# Side-chain swaps in an antibody Fv against a Pseudomonas DUF1652 protein

The target was a DUF1652 domain-containing protein from Pseudomonas.

Target sequence: MPDTPATPAQHCTIDYLQDTLFGANPLSCECQARITQHGECVTLRILSPWPETLAKAHTLTIKAEGRTYHGVLLEAQASGADELVLAVERQPQRPGAIDH

Starting Fv, with heavy (H:) and light (L:) chains each numbered sequentially: VH: EVQLVQSGAEVKKPGESLKISCKGSGYTFTRHPLGWVRQMPGKGLEWMGIIYPRDSETRYSPSFQGQVTISADKSITTAYLQWSSLKASDTAMYYCARRMLGGRHVVFDLWGQGTLVTVSS VL: DIVMTQTPLSSPVTLGQPASISCRSSQSLLDDYGINALSWLQQRPGQPPRLLIYEASNRASGVPDRFSGSGAGTDFTLKISRVEAEDVGVYYCMQAFGITITFGGGTKVEIK

This is the structural model for those sequences.
């Protein structure tokens, strides 16, 4: 098994829009996640537990240790019950936008 | 260019099956639910149902539940509306419409050109 | 089902004059975040519907500022400040509160 040090998990507050057939509901959760960034793509590796609705988010604002990431969810993939991986494309938040 | 392009007009007889299509292009197809809307000749608009191409989650208007099937093939960015047995009362213009992202309620911000379906003996 | 009632059925208007279209819903469209689930659509002759206004008052991209929406709850108004020839068509309100979508019966705007 890999012994390479992983990015440490951080406490995150995630404000997100639950993306449903009939609209986006604003929701919030707190979770533990490892956050990595390559260019405009931010990857969150979220440790259990997480809300079931998080994987269906449209946009997210992630606050962790004084940093804020805002973007659009490109992909969500659960690795069993242990980890949820979110790929987020960073975007600036626009005035009046409803798809943050 | 961002657009929804629908299949061509259809002339059918009662009892025949039909599947019409709506192809999205110029945007990320899987991020936007698509609705289907009927307009009977000389009449207003009626919502038929909506599908999320990401996972094929589908909901029908109660008036259309069991009357039609809505589906999507995300590999070709196309949604479908189909009937197993057409009736003369299915004669109408049919529109597909894309749901705008992010709002708390459905907003149809992009519409296909429509498909005229004529069902007559 | 939420019933949407539009008035008038027909609105003949002199070119350059204002037009006003009313839409009433059988129940409130105001959600618990203060957002009204109400859109206005334009359908020009022989064309598909086009979004004009969403959330009662927000103008869609590319829509001229002579179009404005107002109202809340159960009573909504679409105004065209100065009607132009290209504004001829049928206008529909659309509610999308919850998991249902219904349209008003439409208002035909025409130049007299």
């Amino acid at each position: 098994m890999p012994d390479t040090p992983a990015t440490p998990a951080q406490h995150c507050t995630i404000d997100y829009l639950q993306d449903t057939l009939f609209g986006a509901n604003p929701l919030s959760c707190e979770c533990q996640a490892r956050i990595t960034q390559h260019g405009e793509c931010v990857t969150l590796r979220i440790l259990s537990p997480w809300p079931e609705t998080l994987a269906k988010a449209h946009t997210l604002t992630i606050k962790a240790e004084g940093r804020t990431y805002h973007g659009v969810l490109l992909e969500a993939q659960a690795s069993g019950a242990d980890e949820l991986v979110l790929a987020v494309e960073r975007q600036p938040q626009r005035p009046g936008a409803i798809d943050h | 260019e961002v657009q929804l392009v629908q299949s061509g007009a259809e002339v059918k007889k009662p009892g025949e099956s039909l599947k019409i299509s709506c192809k999205g292009s110029g945007y990320t197809f899987t991020r936007h639910p698509l609705g289907w809307v009927r307009q009977m000749p000389g009449k207003g608009l009626e919502w038929m149902g909506i599908i999320y191409p990401r996972d094929s989650e589908t909901r029908y208007s109660p008036s259309f539940q069991g009357q039609v099937t809505i589906s999507a093939d995300k590999s070709i960015t196309t949604a479908y509306l189909q009937w197993s047995s057409l009736k003369a009362s299915d004669t109408a213009m049919y529109y597909c419409a894309r749901r705008m992202l992010g709002g708390r309620h459905v907003v149809f911000d992009l519409w296909g050109q429509g498909t005229l379906v004529t069902v007559s003996s | 089902d939420i019933v949407m009632t539009q008035t008038p059925l027909s609105s003949p208007v002199t070119l350059g004059q204002p037009a006003s279209i009313s839409c009433r819903s059988s129940q409130s469209l105001l959600d618990d975040y203060g957002i009204n689930a109400l859109s206005w659509l334009q359908q020009r002759p022989g064309q598909p519907p086009r979004l004009l206004i969403y959330e009662a008052s927000n103008r869609a991209s590319g829509v001229p500022d002579r179009f404005s929406g107002s109202g809340a709850g159960t009573d909504f108004t679409l105004k065209i400040s100065r009607v132009e020839a290209e504004d001829v068509g049928v206008y529909y309100c659309m509610q999308a509160f919850g998991i249902t979508i219904t349209f008003g019966g439409g208002t035909k705007v025409e130049i007299k």

All structures and changes in binding were predicted by computation, and none was checked by experiment.

## Design 1: H:Glu57Arg/H:Gly103Ala

In the starting Fv, the initial reference, H:Glu57 in CDR-H2 rested against target Leu21, and H:Gly103 in CDR-H3 shared a backbone hydrogen bond with target Ala24. Swapping both was predicted to be deleterious. No reliable binding geometry emerged, so the charge reversal could not be separated from the loss of glycine's flexibility.

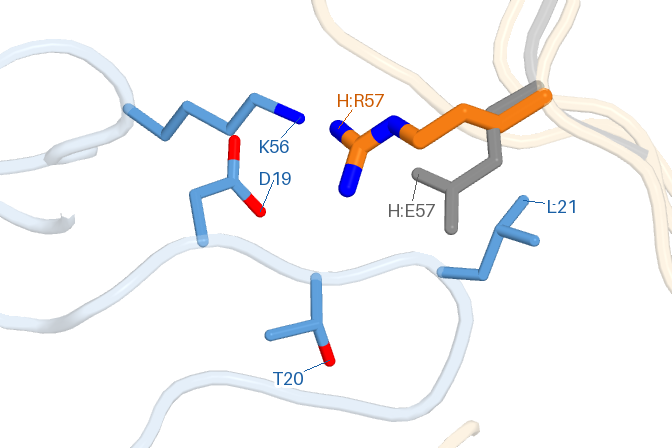
H:Glu57Arg overlaid on the reference pose, with the old side chain in gray, the new one in orange and target Asp19, Thr20, Leu21 and Lys56 in blue. The close-ups each come from a single predicted structure, whose polar contacts are dashed; a bond that most other predictions lack is treated as absent in the text.

## Design 2: H:Met100Tyr/H:Arg104Ile/L:Glu55Val

H:Met100 in CDR-H3 lay against target Ile98, which L:Glu55 in CDR-L2 only grazed, while H:Arg104 brushed target Phe22, Gly23, Ala24 and Pro26. The three swaps were predicted to be deleterious. The modelled complex was too uncertain to show why.

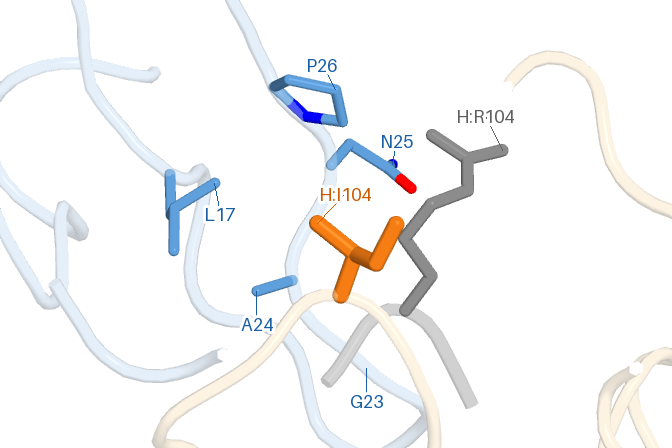
H:Arg104Ile overlaid on the reference pose near target Gly23, Ala24 and Pro26.

## Design 3: H:Arg99Ser/H:Gly103Tyr/H:Val106Phe

Within CDR-H3, H:Arg99 formed a salt bridge with target Asp19 and hydrogen-bonded to the backbone of target Thr20 and Leu21. H:Gly103 paired with target Ala24, and H:Val106 touched target Phe22. This design was predicted to be deleterious and could not be placed reliably. Serine is too short and lacks the charge to replace arginine's interactions, although the two new rings may also have caused crowding.

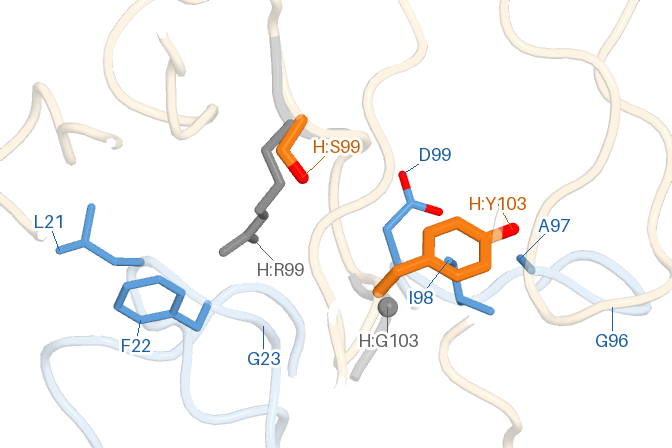
H:Gly103Tyr/H:Arg99Ser superimposed on the reference pose beside target Leu21, Phe22, Gly23 and Ile98.

## Design 4: H:Glu57Ile/H:Gly102Lys/H:Arg104Lys

H:Glu57 contacted target Leu21. In CDR-H3, H:Gly102 skimmed target Leu17, Ala24, His58 and Ile98, and H:Arg104 sat loosely by target Phe22 and its neighbors. The predicted effect was deleterious. No dependable structure was available to single out a cause.

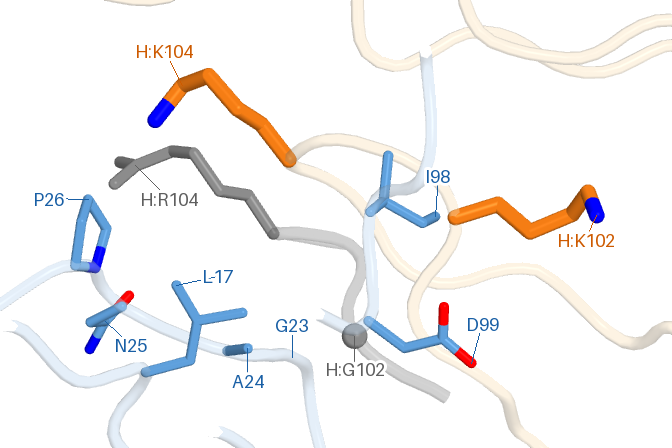
H:Arg104Lys/H:Gly102Lys overlaid on the reference pose near target Leu17, Ala24, Pro26 and Ile98.

## Design 5: H:Arg31Asn/H:Arg99Lys/L:Ile99Glu

H:Arg31 in CDR-H1 made only glancing contact with target Asp19, His58 and Val72. H:Arg99 held the salt bridge to target Asp19, and L:Ile99 in CDR-L3 lay against target Phe22. Together the swaps were predicted to be beneficial, and this design became the reference.

H:Lys99 ran along target Leu21, Phe22 and Gly23 and hydrogen-bonded to the backbone of the last, with no salt bridge in this model. L:Glu99 still touched target Phe22, whereas H:Asn31 had no stable partner. Target Asp19 lost its hydrogen bond to H:Tyr52 and gained one to the H:Gly102 backbone. Lysine's slim hydrocarbon stem and charged tip may suit this mix of nonpolar side chains and exposed backbone, but its contribution was not isolated.

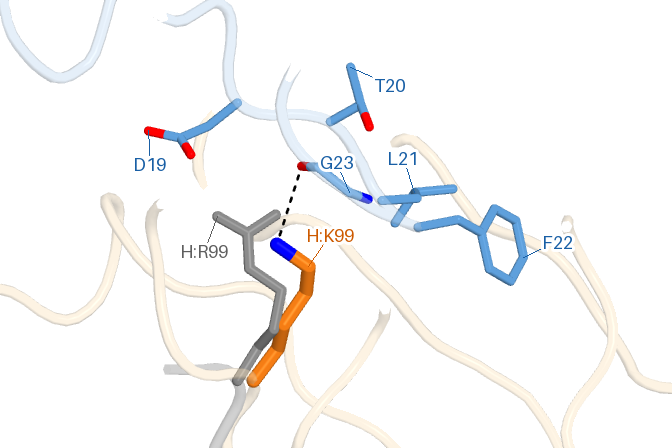
H:Arg99Lys beside target Asp19 through Gly23.

## Design 6: H:Pro33Ile/H:Lys99Arg

H:Pro33 in CDR-H1 sat against target Leu21, and H:Lys99 lined target Leu21 through Gly23. Replacing the proline while restoring arginine was predicted to be deleterious. The binding geometry was uncertain. Arginine had been accommodated in the starting Fv, so altered loop shape or crowding at H:33 may have added to any cost of losing lysine.

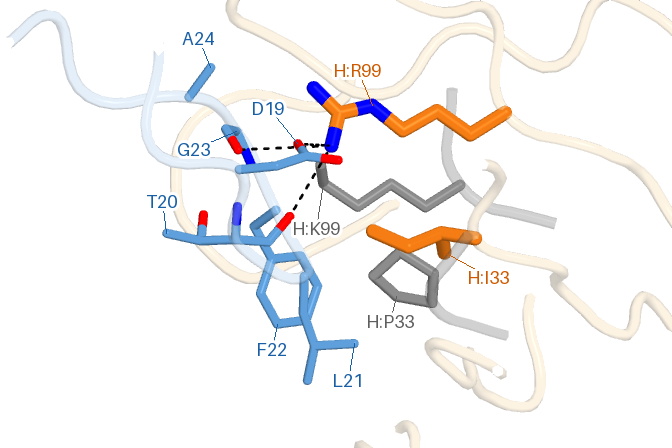
H:Lys99Arg/H:Pro33Ile with target Asp19 through Ala24.

## Design 7: H:Asp55Phe/H:Lys99Ile

H:Asp55 in CDR-H2 had no persistent contact in this reference, while H:Lys99 hydrogen-bonded to the target Gly23 backbone. The pair of swaps was predicted to be strongly deleterious. No credible complex resulted, but an isoleucine side chain cannot donate that bond, which plausibly contributed.

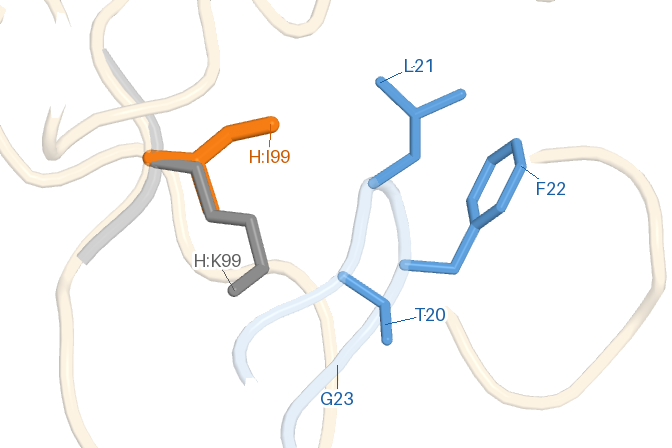
H:Lys99Ile superimposed on the reference pose beside target Thr20 through Gly23.

## Design 8: H:Leu101Lys/H:His105Tyr/L:Glu99Val

In CDR-H3, H:Leu101 leaned on target Asp19 and His58, and H:His105 grazed target Phe22 and Gly23. L:Glu99 contacted target Phe22. A strongly deleterious effect was predicted, and the new contacts were unresolved. Although lysine might seem a natural partner for target Asp19, leucine's branched, nonpolar shape may have mattered more. The other swaps could also have been responsible.

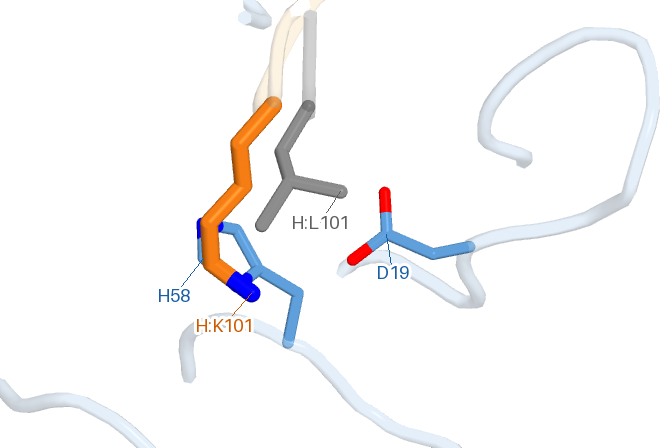
H:Leu101Lys overlaid on the reference pose with target Asp19 and His58.

## Design 9: H:His105Tyr/L:Glu55Tyr/L:Glu99Val

H:His105 lay loosely by target Phe22 and Gly23, L:Glu55 had no stable contact, and L:Glu99 met target Phe22. This combination was predicted to be deleterious, with no trustworthy placement. It shared two swaps with design 8, suggesting that at least one of them was unfavorable. The larger loss there was consistent with an added cost from H:Leu101Lys.

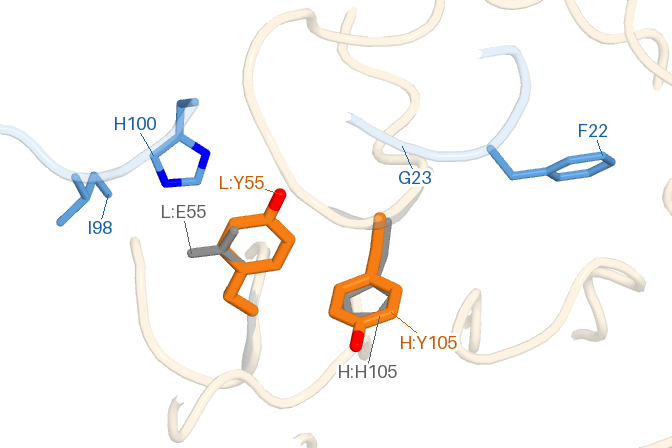
L:Glu55Tyr/H:His105Tyr overlaid on the reference pose near target Phe22, Gly23, Ile98 and His100.

## Design 10: H:Lys99Thr/H:Gly102Asp/L:Glu99Asp

H:Lys99 spanned target Leu21 through Gly23, the H:Gly102 backbone hydrogen-bonded to target Asp19, and L:Glu99 touched target Phe22. These swaps were predicted to be strongly deleterious. The model gave no firm contacts. Shortening both side chains beside target Phe22 could have removed packing, and H:Asp102 may have repelled target Asp19.

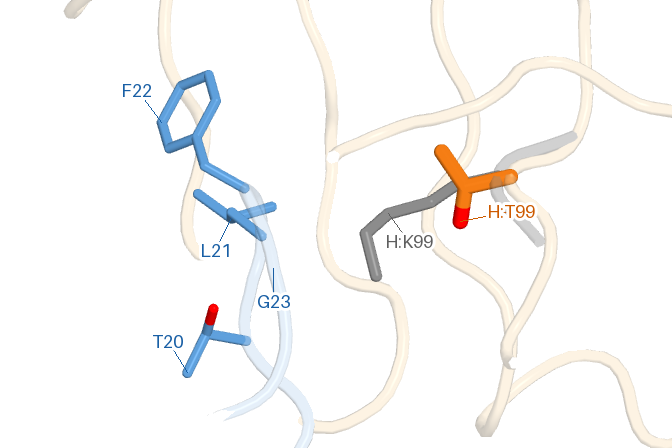
H:Lys99Thr superimposed on the reference pose beside target Thr20 through Gly23.

## Design 11: H:Pro33Asn/H:Gly103Pro

H:Pro33 offered a nonpolar surface to target Leu21, and H:Gly103 hydrogen-bonded to the target Ala24 backbone. Changing both was predicted to be strongly deleterious, and the complex was poorly defined. Polar asparagine was probably a poorer neighbor for leucine. Proline, which restricts the backbone and lacks an amide hydrogen, may also have disrupted the pairing at H:103.

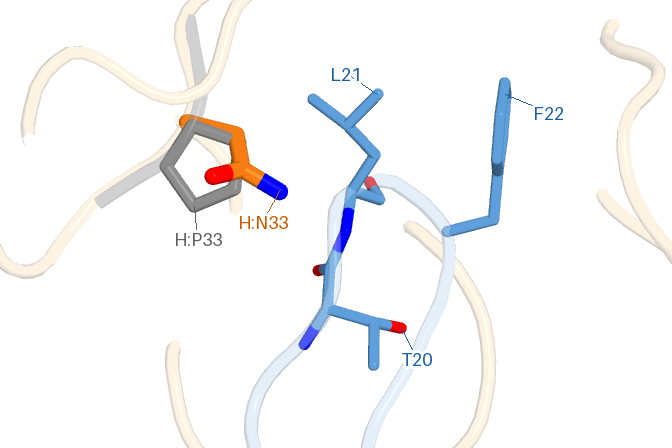
H:Pro33Asn overlaid on the reference pose near target Thr20, Leu21 and Phe22.

## Design 12: H:Ile50Val/L:Tyr54Lys/L:Glu99Gln

H:Ile50 in CDR-H2 contacted target Leu21 and Phe22, and L:Glu99 also met the latter. Framework residue L:Tyr54 had no lasting contact. The design was predicted to be neutral and was not carried forward.

H:Val50 and L:Gln99 kept the same partners, and L:Lys54 remained unengaged. The two conservative swaps apparently preserved the packing, suggesting that L:99 did not need a negative charge.

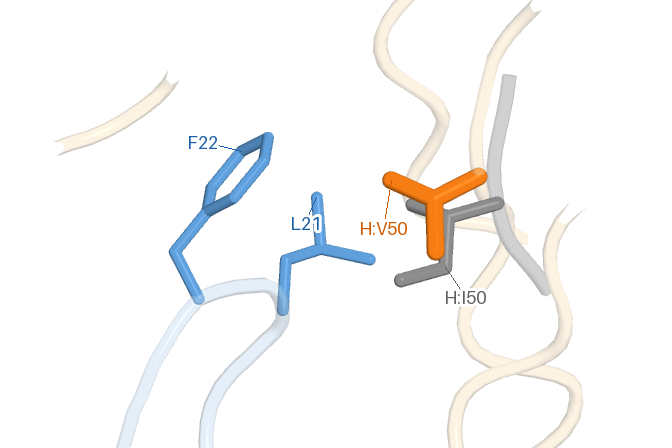
H:Ile50Val with target Leu21 and Phe22.

## Design 13: H:Asn31His/H:Tyr52His

H:Asn31 lacked a stable partner, while H:Tyr52 in CDR-H2 covered target Asp19, Thr20 and Leu21. The two histidines were predicted to be beneficial, and both entered the reference.

H:His31 lay against target His58 and hydrogen-bonded to the target Leu73 backbone. H:His52 still touched target Thr20 and bonded to the target Asp19 backbone. A compact ring that can both pack and form hydrogen bonds probably suited these strand residues, although either swap could have supplied most of the gain.

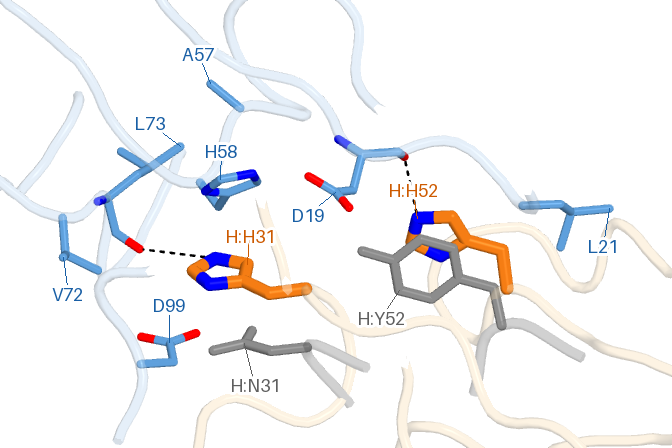
H:Tyr52His/H:Asn31His with target Asp19, Leu21, His58, Val72 and Leu73.

## Design 14: H:Thr28Ile/H:Arg104Thr/H:Val106Ala

H:Thr28 in CDR-H1 made no consistent contact, H:Arg104 brushed target Phe22 and Gly23, and H:Val106 rested on target Phe22. The set was predicted to be beneficial and was carried forward.

H:Ile28 just reached target Val72, Leu73 and Leu74, and H:Thr104 kept the same faint contacts as arginine. H:Ala106 formed a backbone-to-backbone hydrogen bond with target Phe22. The smaller alanine may have let the main chains approach, while isoleucine may have extended the interface toward a nonpolar patch.

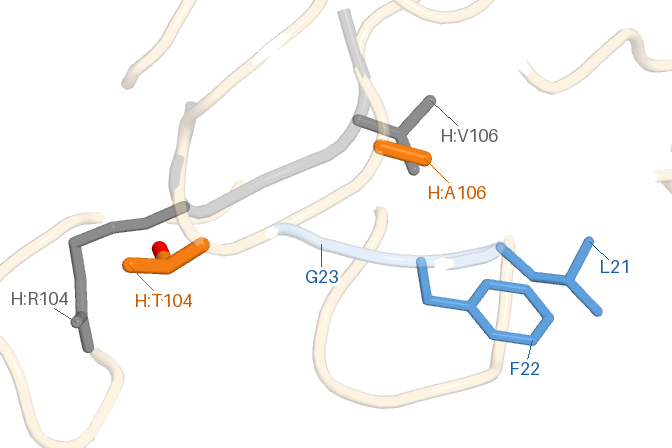
H:Val106Ala/H:Arg104Thr beside target Leu21, Phe22 and Gly23.

## Design 15: H:Arg59Asp/H:Lys99Ala

H:Arg59 in CDR-H2 flanked target Phe22. H:Lys99 by now formed a salt bridge with target Asp19 in addition to its contacts with target Leu21 through Gly23. Shortening both residues was predicted to be strongly deleterious. Reliable contacts could not be assigned, but alanine would forfeit lysine's polar bonds, and aspartate would probably cover the aromatic ring less well than arginine.

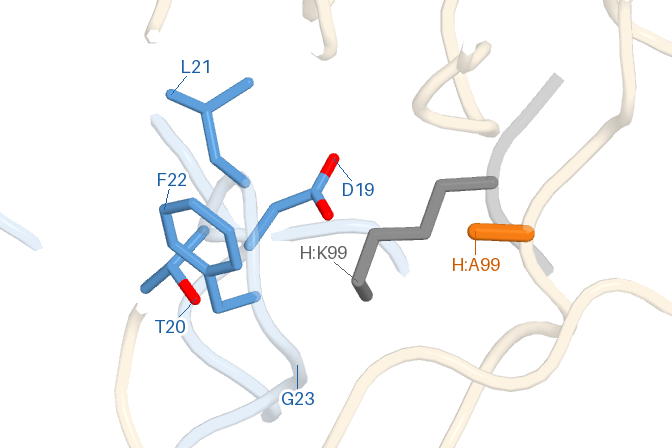
H:Lys99Ala with target Asp19 through Gly23.

## Design 16: H:Arg54Phe/H:Gly103Ile

H:Arg54 in CDR-H2 lay against the like-charged target Lys56, and H:Gly103 paired with the target Ala24 backbone. The predicted effect was beneficial, and both swaps were kept.

H:Phe54 covered target Ala55 and Lys56, and H:His52 also gained contact with that lysine. H:Ile103 retained the bond to target Ala24, whereas H:Ala106 lost its bond to target Phe22. Phenylalanine likely relieved charge repulsion while adding nonpolar contact. Glycine was evidently not essential at H:103, so the losses in designs 1 and 3 may have come from their other swaps.

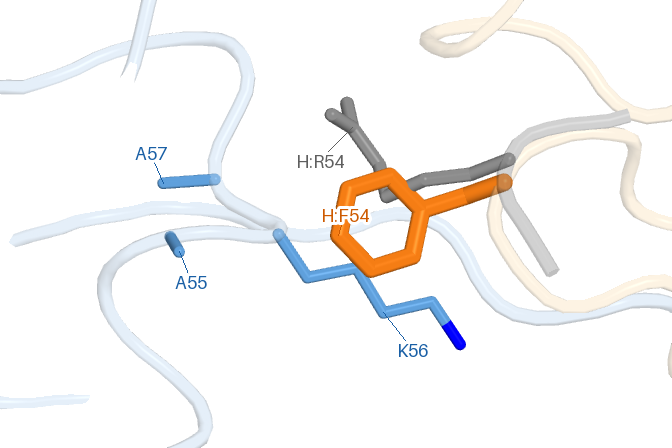
H:Arg54Phe beside target Ala55, Lys56 and Ala57.

## Accumulated swaps

Design 16 was the best overall, with a confidently modelled interface. It carried H:Thr28Ile/H:Arg31His/H:Tyr52His/H:Arg54Phe/H:Arg99Lys/H:Gly103Ile/H:Arg104Thr/H:Val106Ala/L:Ile99Glu, which together were predicted to be strongly beneficial relative to the start.

Final Fv: VH: EVQLVQSGAEVKKPGESLKISCKGSGYIFTHHPLGWVRQMPGKGLEWMGIIHPFDSETRYSPSFQGQVTISADKSITTAYLQWSSLKASDTAMYYCARKMLGITHAVFDLWGQGTLVTVSS VL: DIVMTQTPLSSPVTLGQPASISCRSSQSLLDDYGINALSWLQQRPGQPPRLLIYEASNRASGVPDRFSGSGAGTDFTLKISRVEAEDVGVYYCMQAFGETITFGGGTKVEIK

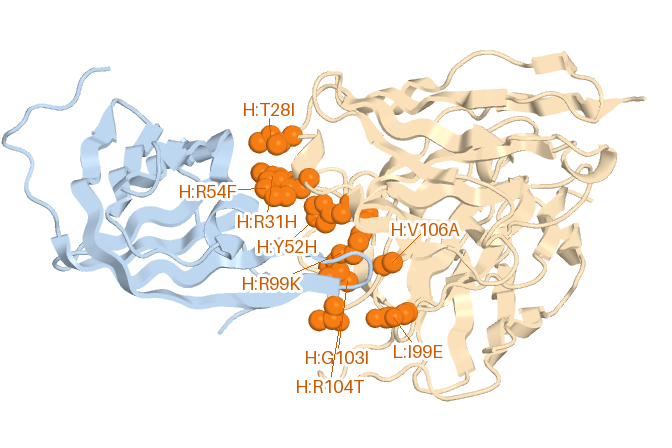
The final complex, with the target in pale blue, the Fv in pale orange and side chains that differ from the start as orange spheres.

## What the predictions favored

The modelled interface centered on target Leu21 and Phe22, enclosed by H:Pro33, H:Trp47, H:Ile50 and the long side chains of H:Glu57, H:Arg59 and L:Glu99. Valine at H:50 and glutamine at L:99 were tolerated. The predictions favored lysine at H:99, where it combined packing with bonds to target Asp19 and Gly23. Nearby, H:Leu101 covered target Asp19 and His58, and the backbones of H:102 and H:103 bonded to target Asp19 and Ala24, respectively.

Around this core, the favored designs had histidines at H:31 and H:52 to reach the target backbone, smaller residues at H:104 and H:106, and nonpolar side chains at H:28 and H:54, facing target Leu74 and target Ala55 and Lys56, respectively.

Because every swap was tested in combination, these preferences remained inferences. The predictions argued against short or uncharged residues at H:99, charges at H:101 or H:102, proline at H:103, valine or aspartate at L:99, and replacement of H:Pro33, H:Glu57 or H:Arg59.